# Designing a minibinder against a mycobacterial phasin domain protein

The target is a phasin domain-containing protein from Mycobacterium.

Target sequence: MTRGAEERTPPSQPTLSSITAMQQWWSATQDDFNDMQKSAGDVQQAMTIFRPGALAAACQQVHDSAEVGLQSHLPSPDAELTAEIHAAIEDYHSAAHMCLAVAAGSPVDYDGEFLSSMSQADKHLRAARDIVKRTLSSI

Starting binder sequence: RPREALERMSGLQRYFLLGRELFRYVEERAPEGEDSEEVAERLYARLTPEERAEFLEFRPVRHRPTVVSPEELAERERAAREYIREIFER

The predicted pose of the binder on its target:
């Protein structure tokens, strides 16, 4: 018998079965998740050291890590986690598209949208890792 | 004036145009037998922090994307070339 159906408090405590599902999902996903983080870091490094060829290669890897790597593991066992990863993938895809287009000579001036998309994607990916950590640490 | 045209470029476009023009500058002048990428890296490493900031202006600016006309793009390419010459031949 439940009360307050209109305004449920979103974070409910994980059940044992949901913790097990997360453990299995994370075991299958972790390498691609870490590759996504590494690929994003390689973009930041290439921008810092002024290596245009390395930046283009890193942007290609961001695209592949998002669209081939992480995408293959959705949906996750947790709806909030799925939403964060999906948002990260969309933002990484947008950033990679802008970077690769300009590297190939596109006349489009994207201004600050490339860095904004990378920043938002990184934020979503950090939020996703926090959900995994929180769920797996509830034992 | 090269700096004015550089200020009109986004960080991403600026990065790739300056990169191409630096590589071209080095290829035209590099001593025989030297790797152009290594020479370009050495030239870039000589820049002061302030000079690097002009190259790597990636600070986020919230604007909508625009398509740059062929004439404006050619002007930006010329500005990048002139800036590379100015900064490395001083």
């Amino acid at each position: 018998m439940t009360r307050g159906a209109e305004e449920r408090t979103p974070p409910s405590q994980p059940t044992l079965s949901s913790i097990t599902a997360m453990q299995q999902w994370w075991s299958a996903t972790q390498d691609d998740f870490n590759d996504m983080q590494k690929s994003a870091g390689d973009v930041q490094q290439a921008m810092t050291i002024f290596r245009p060829g390395a930046l283009a290669a890193a942007c290609q890897q961001v695209h592949d890590s998002a669209e081939v790597g992480l995408q293959s593991h959705l949906p996750s066992p947790d709806a909030e986690l799925t939403a964060e990863i999906h948002a990260a993938i969309e933002d990484y895809h947008s950033a990679a598209h802008m970077c690769l287009a300009v590297a190939a000579g596109s006349p489009v001036d994207y201004d600050g949208e490339f860095l904004s998309s990378m920043s938002q994607a990184d934020k979503h990916l950090r939020a996703a890792r926090d959900i995994v950590k929180r769920t797996l640490s509830s034992i | 004036r090269p700096r004015e045209a550089l200020e009109r470029m986004s960080g991403l476009q600026r990065y790739f145009l300056l990169g191409r023009e630096l590589f071209r500058y080095v290829e035209e002048r590099a001593p025989e037998g030297e790797d152009s990428e290594e020479v370009a890296e050495r030239l870039y490493a000589r820049l002061t922090p302030e000079e690097r900031a002009e190259f790597l202006e990636f600070r986020p600016v919230r604007h909508r994307p625009t398509v740059v006309s062929p004439e404006e793009l050619a002007e930006r390419e010329r500005a990048a070339r002139e800036y590379i010459r100015e900064i490395f031949e001083r």

Nothing was tested in the laboratory, so all structures and binding effects here are a model's predictions.

## Helix 2 and its neighbours

The first variant, L12N in binder helix 2, was predicted to weaken binding greatly. Leucine had packed against the target's M98, C99, V102 and F114, whereas asparagine kept only V102 and F114. A polar amide probably suited this hydrophobic patch poorly, since burying it costs hydrogen bonds to water.

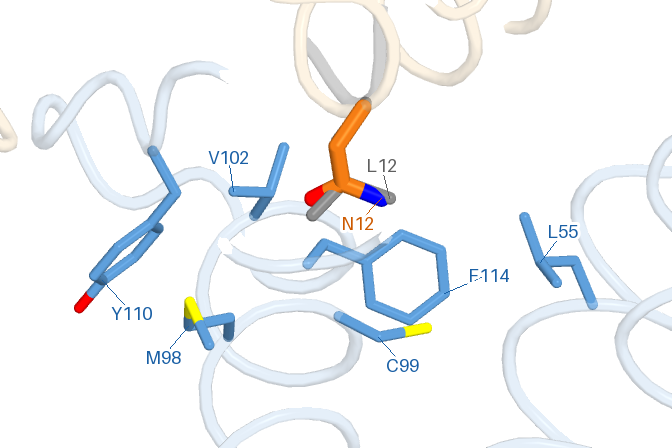
L12N is shown with the old side chain in gray, the new in orange, and target residues, including M98, C99, V102 and F114, in blue. The close-ups each come from a single predicted structure, whose polar contacts are dashed; the text counts only contacts that most of the models share.

Y15H, one turn along the helix, was also predicted to weaken binding. Tyrosine had hydrogen-bonded to the target backbone at A46 and R51 while lying against M47, F50, R51, P52 and L55. Histidine retained only target L55, suggesting that the smaller ring could not span the site.

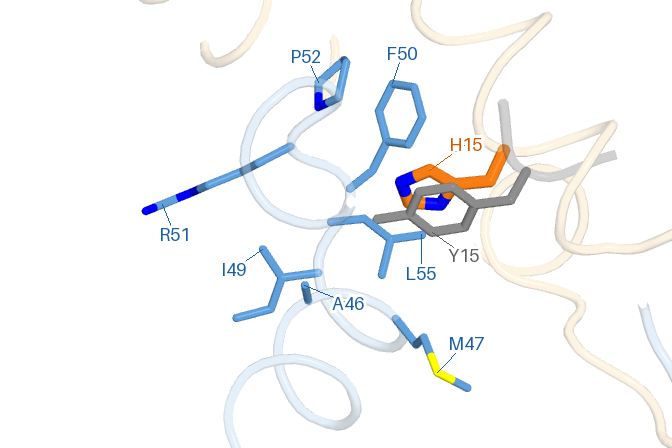
Y15H is shown with target A46, M47, F50, R51, P52 and L55.

Pairing Y15T with L56F, in binder helix 4, weakened predicted binding. Threonine, like histidine, reached only target L55. The new phenylalanine kept target F50 and exchanged T48 for M47 and I49. Losing tyrosine was the likely cost, although L56F was not assessed alone.

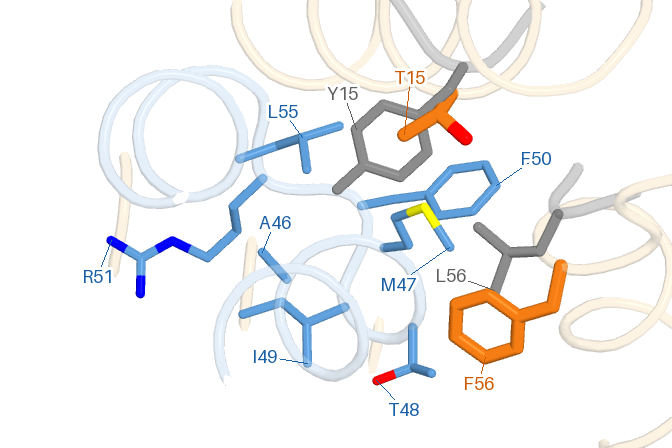
Y15T and L56F are shown with target M47, T48, I49, F50 and L55.

The next variant combined Y15K, Y44F in helix 3 and V61F in a loop, and was predicted to weaken binding. Lysine hydrogen-bonded to the target backbone at A46, M47 and I49, but lost tyrosine's packing with F50, R51 and P52. Binder F44 kept target F50 but not I49, while position 61 still only grazed the target. Backbone bonds apparently could not substitute for the ring, though the other replacements may have contributed.

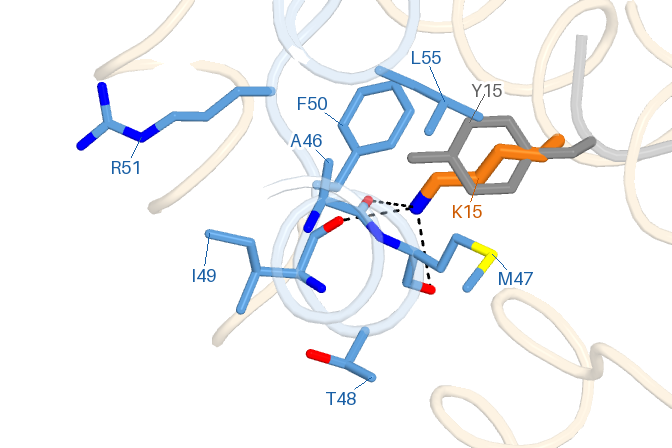
Y15K is shown with target A46, M47, I49, F50 and L55.

## The interface margins

On its own, the loop replacement V61L was predicted to strengthen binding. Valine had brushed target D111, G112 and E113, and leucine merely brushed D111. Elsewhere, binder F16 gained target A56 and binder Y15 lost target M47. These shifts did not clearly explain the gain. This variant became the baseline.

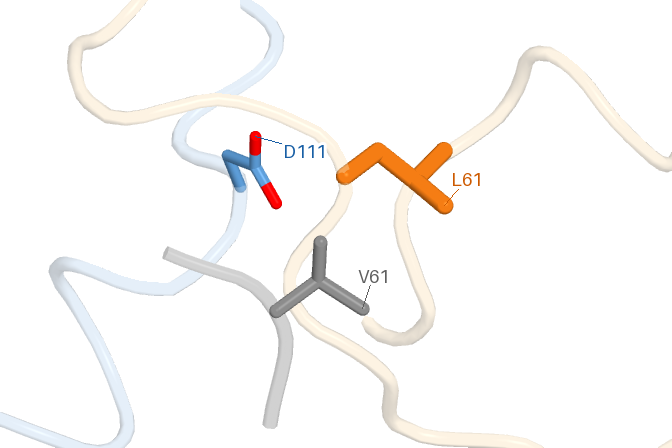
V61L is shown near target D111, with the old binder laid onto the new pose.

Adding Q13M in helix 2 and Y44F in helix 3 strengthened predicted binding further. Glutamine had only skimmed the target, whereas methionine settled against P107 and D109, plausibly because its flexible, nonpolar chain fitted that loop. Position 44 touched target F50 with or without its hydroxyl. Neither replacement could be credited alone, and both entered the baseline.

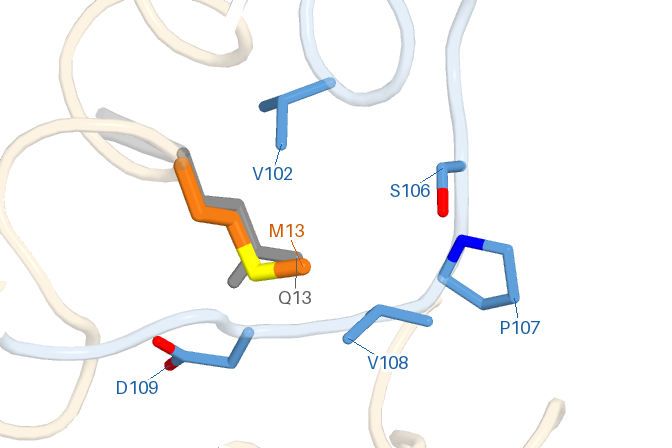
Q13M is shown with target V102, P107, V108 and D109.

G19Q in helix 2, R64M in a loop and L73M in helix 5 were together predicted to weaken binding sharply. Glutamine pressed against target F50 and P52, which glycine had hardly reached, while binder Y15 lost its hold on target R51 and P52. Position 64 lost its faint contact with the target, and position 73 stayed on target P107. One reading is that glutamine crowded the tyrosine, so an added contact displaced more valuable ones.

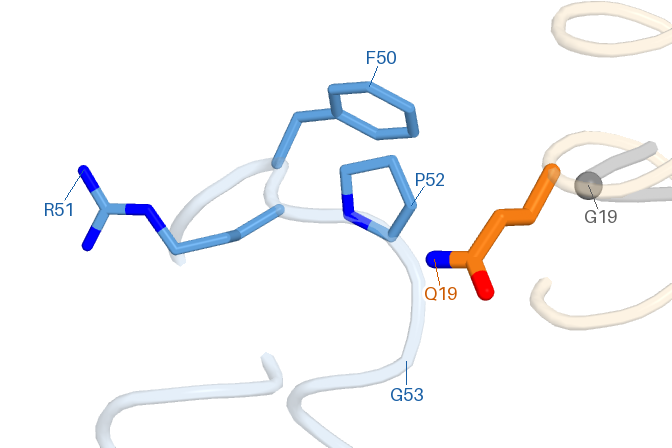
G19Q is shown with target F50, R51, P52 and G53.

## The loop at target D109 and the charges at target R51

The loop replacements E34A and T66R left predicted binding essentially unchanged, and were not kept. Position 34 had no lasting target contact in either form. Position 66 bonded to target D109 backbone to backbone, which arginine could do as well as threonine.

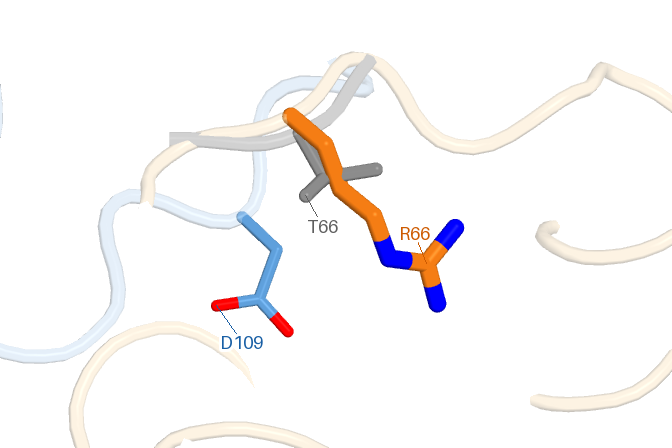
T66R is shown beside target D109.

When T66R was combined with E41A in helix 3 and F55W in helix 4, the variant was predicted to strengthen binding. Alanine gave up a salt bridge to target R51 but still packed against it, and binder E38 took over the charge pairing. Tryptophan offered target F50 a broader ring than phenylalanine had, while R66 kept the backbone bond. The earlier neutral result hinted that T66R was not the main cause, but the contributions were not separated. All three joined the baseline.

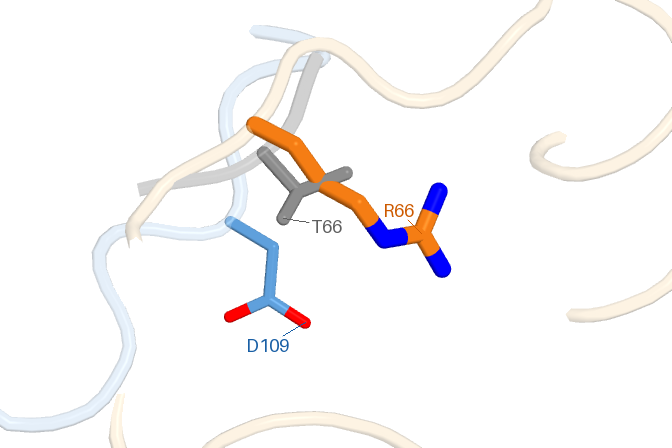
T66R is shown with target D109.

Shortening the helix 3 acid with E38D made no appreciable difference to predicted binding. Aspartate preserved the salt bridge to target R51, suggesting that the charge pairing tolerated either length. The baseline kept glutamate.

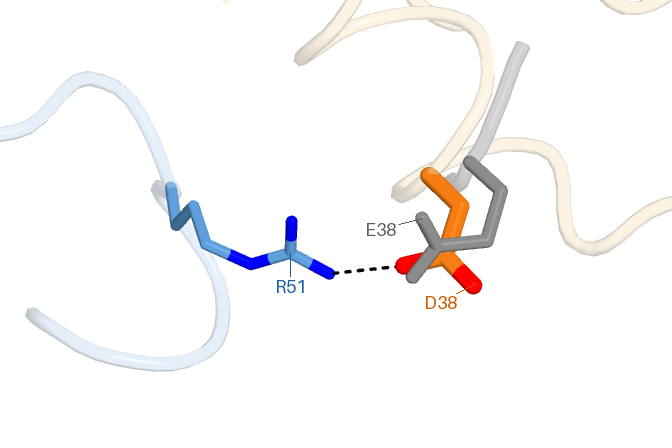
E38D is shown beside target R51.

## The surface around target F50

A variant carrying Y15N and R20K in helix 2, with P60A in a loop, was predicted to weaken binding greatly. Asparagine lost tyrosine's backbone bonds and packing, only brushing target M47 and L55. Lysine lost arginine's bond to the target V102 backbone, and alanine lost proline's contact with target G112. The tyrosine loss probably mattered, as in earlier variants, but all three replacements removed contacts.

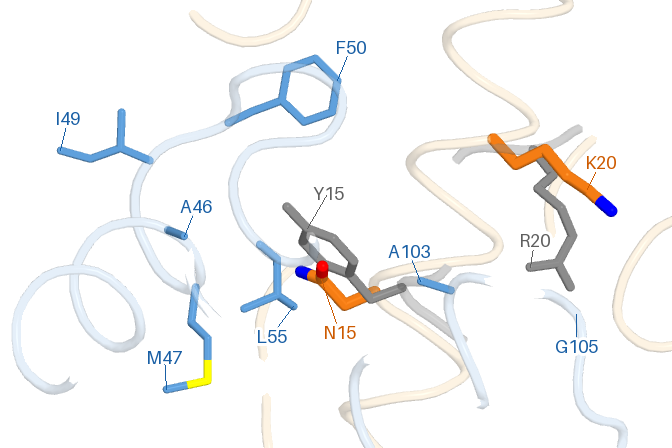
Y15N and R20K are shown with target M47, F50, L55, A103 and G105.

L18E alone, in helix 2, caused a large predicted weakening of binding. Leucine had rested on target F50, which glutamate scarcely touched. Binder L22, F44, W55 and L56 also surrounded that ring, so the replacement probably put a poorly solvated charge into a hydrophobic pocket.

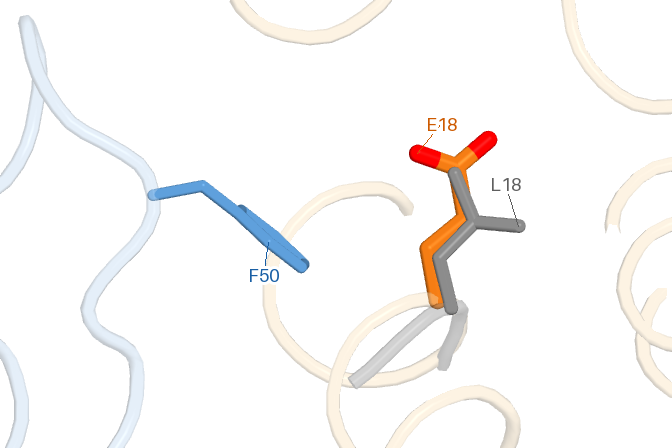
L18E is shown beside target F50.

Predicted binding also weakened markedly with F16M and L18F in helix 2 plus L61E in the loop. Methionine kept target L55, V102 and A103 but lost P52 and C99. F18 still met target F50, and position 61 moved its backbone bond from target D111 to G112. Thinner packing at 16, extra bulk at 18 or a new charge near target acids could each have been responsible.

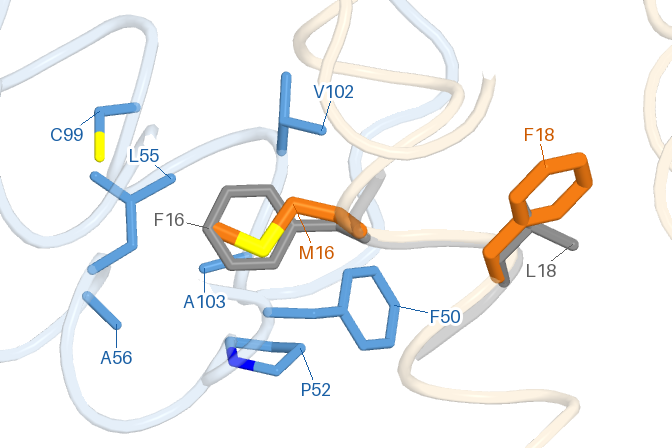
F16M and L18F are shown with target F50, P52, L55, C99, V102 and A103.

The loop replacement S10G, with the reversions F44Y and W55F, left predicted binding about level. Glycine lost serine's side-chain bond to target D109 and its packing with D111, but kept the backbone bond to D109. Both aromatic positions remained on target F50. These side-chain details seemed dispensable, unless opposing effects cancelled. The baseline stayed as it was.

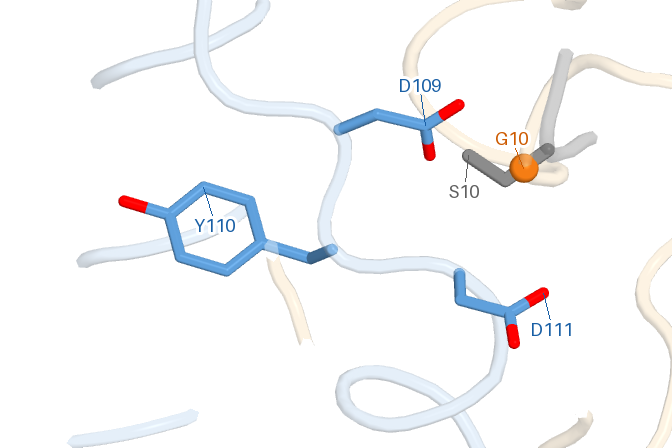
S10G is shown with target D109, Y110 and D111.

## Helix 4 and the following loop

L56A in helix 4, together with L61M in the loop, was predicted to weaken binding. Alanine kept target T48 but fell short of I49 and F50. Methionine packed along target D111, G112 and E113, although the backbone bond to D111 disappeared. The likeliest cost was a gap beside target F50, though this was not isolated.

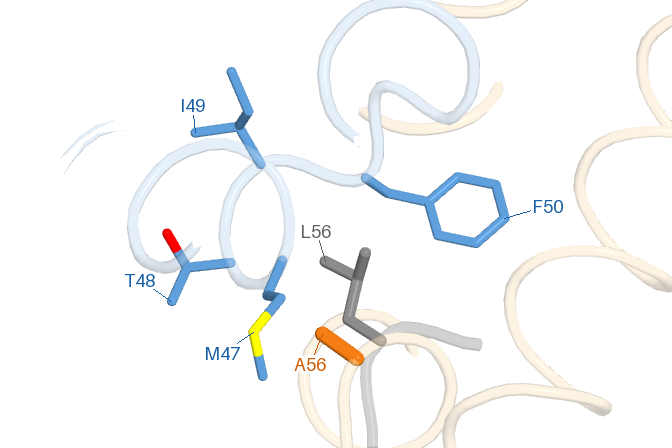
L56A is shown with target T48, I49 and F50.

The single loop replacement F58V was predicted to weaken binding severely. Phenylalanine had bridged target M47, L55 and L115, while valine reached only L115. Nonpolar character was apparently insufficient without the ring's size.

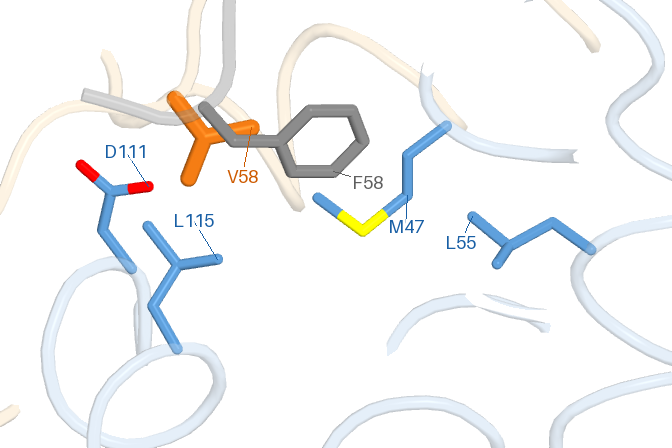
F58V is shown with target M47, L55 and L115.

Combining M13N in helix 2, L56I in helix 4 and F58R in the loop produced a steep weakening of predicted binding. Asparagine lost target P107, despite gaining V102 and a bond to the V108 backbone. Isoleucine lost target I49, and arginine held none of phenylalanine's contacts. Given the F58V result, losing that ring could plausibly explain much of the decline.

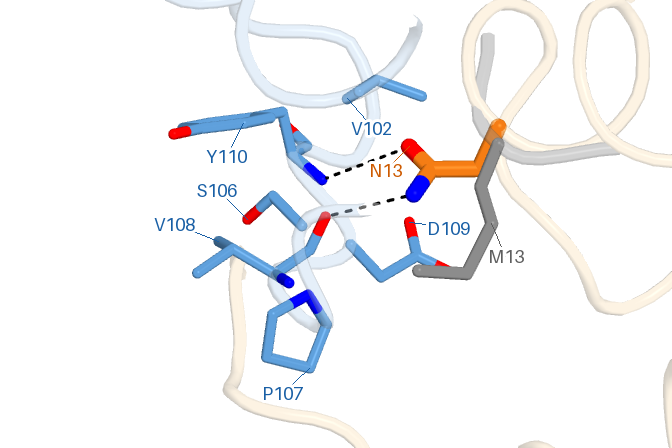
M13N is shown with target V102, P107, V108 and D109.

## What the target asks of a binder

The best design carried Q13M, E41A, Y44F, F55W, V61L and T66R. It was predicted to bind far more strongly than the starting binder, with a confidently modelled interface.

Final binder sequence: RPREALERMSGLMRYFLLGRELFRYVEERAPEGEDSEEVAARLFARLTPEERAEWLEFRPLRHRPRVVSPEELAERERAAREYIREIFER

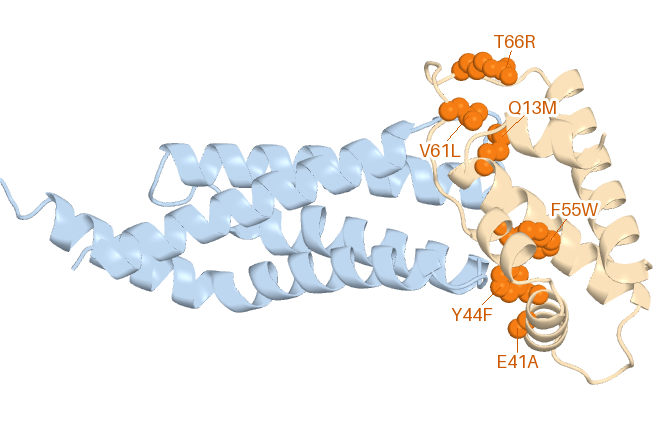
The final complex is shown with the target in pale blue, the binder in pale orange and side chains that differ from the start as orange spheres.

The predictions favor a well-filled hydrophobic interface. The clearest preferences, each supported by a single replacement, are binder L12 on the target patch around V102 and F114, L18 against target F50, and F58 across target M47, L55 and L115. They also favor tyrosine at binder position 15, which combines ring packing with hydrogen bonds to the target backbone.

With less direct evidence, they favor binder F16 and L56, aromatic residues at 44 and 55 around target F50, and methionine at 13 against target P107. Leucine was preferred to valine at 61, for unclear reasons. The edges appear more tolerant: either acid at binder 38 can pair with target R51, and binder positions 10 and 66 can hold target D109 through their backbones.

The predictions argue against polar or charged residues at binder 12 and 18, shrinking the rings at 15 and 58, and, more tentatively, adding bulk at 19 beside the tyrosine.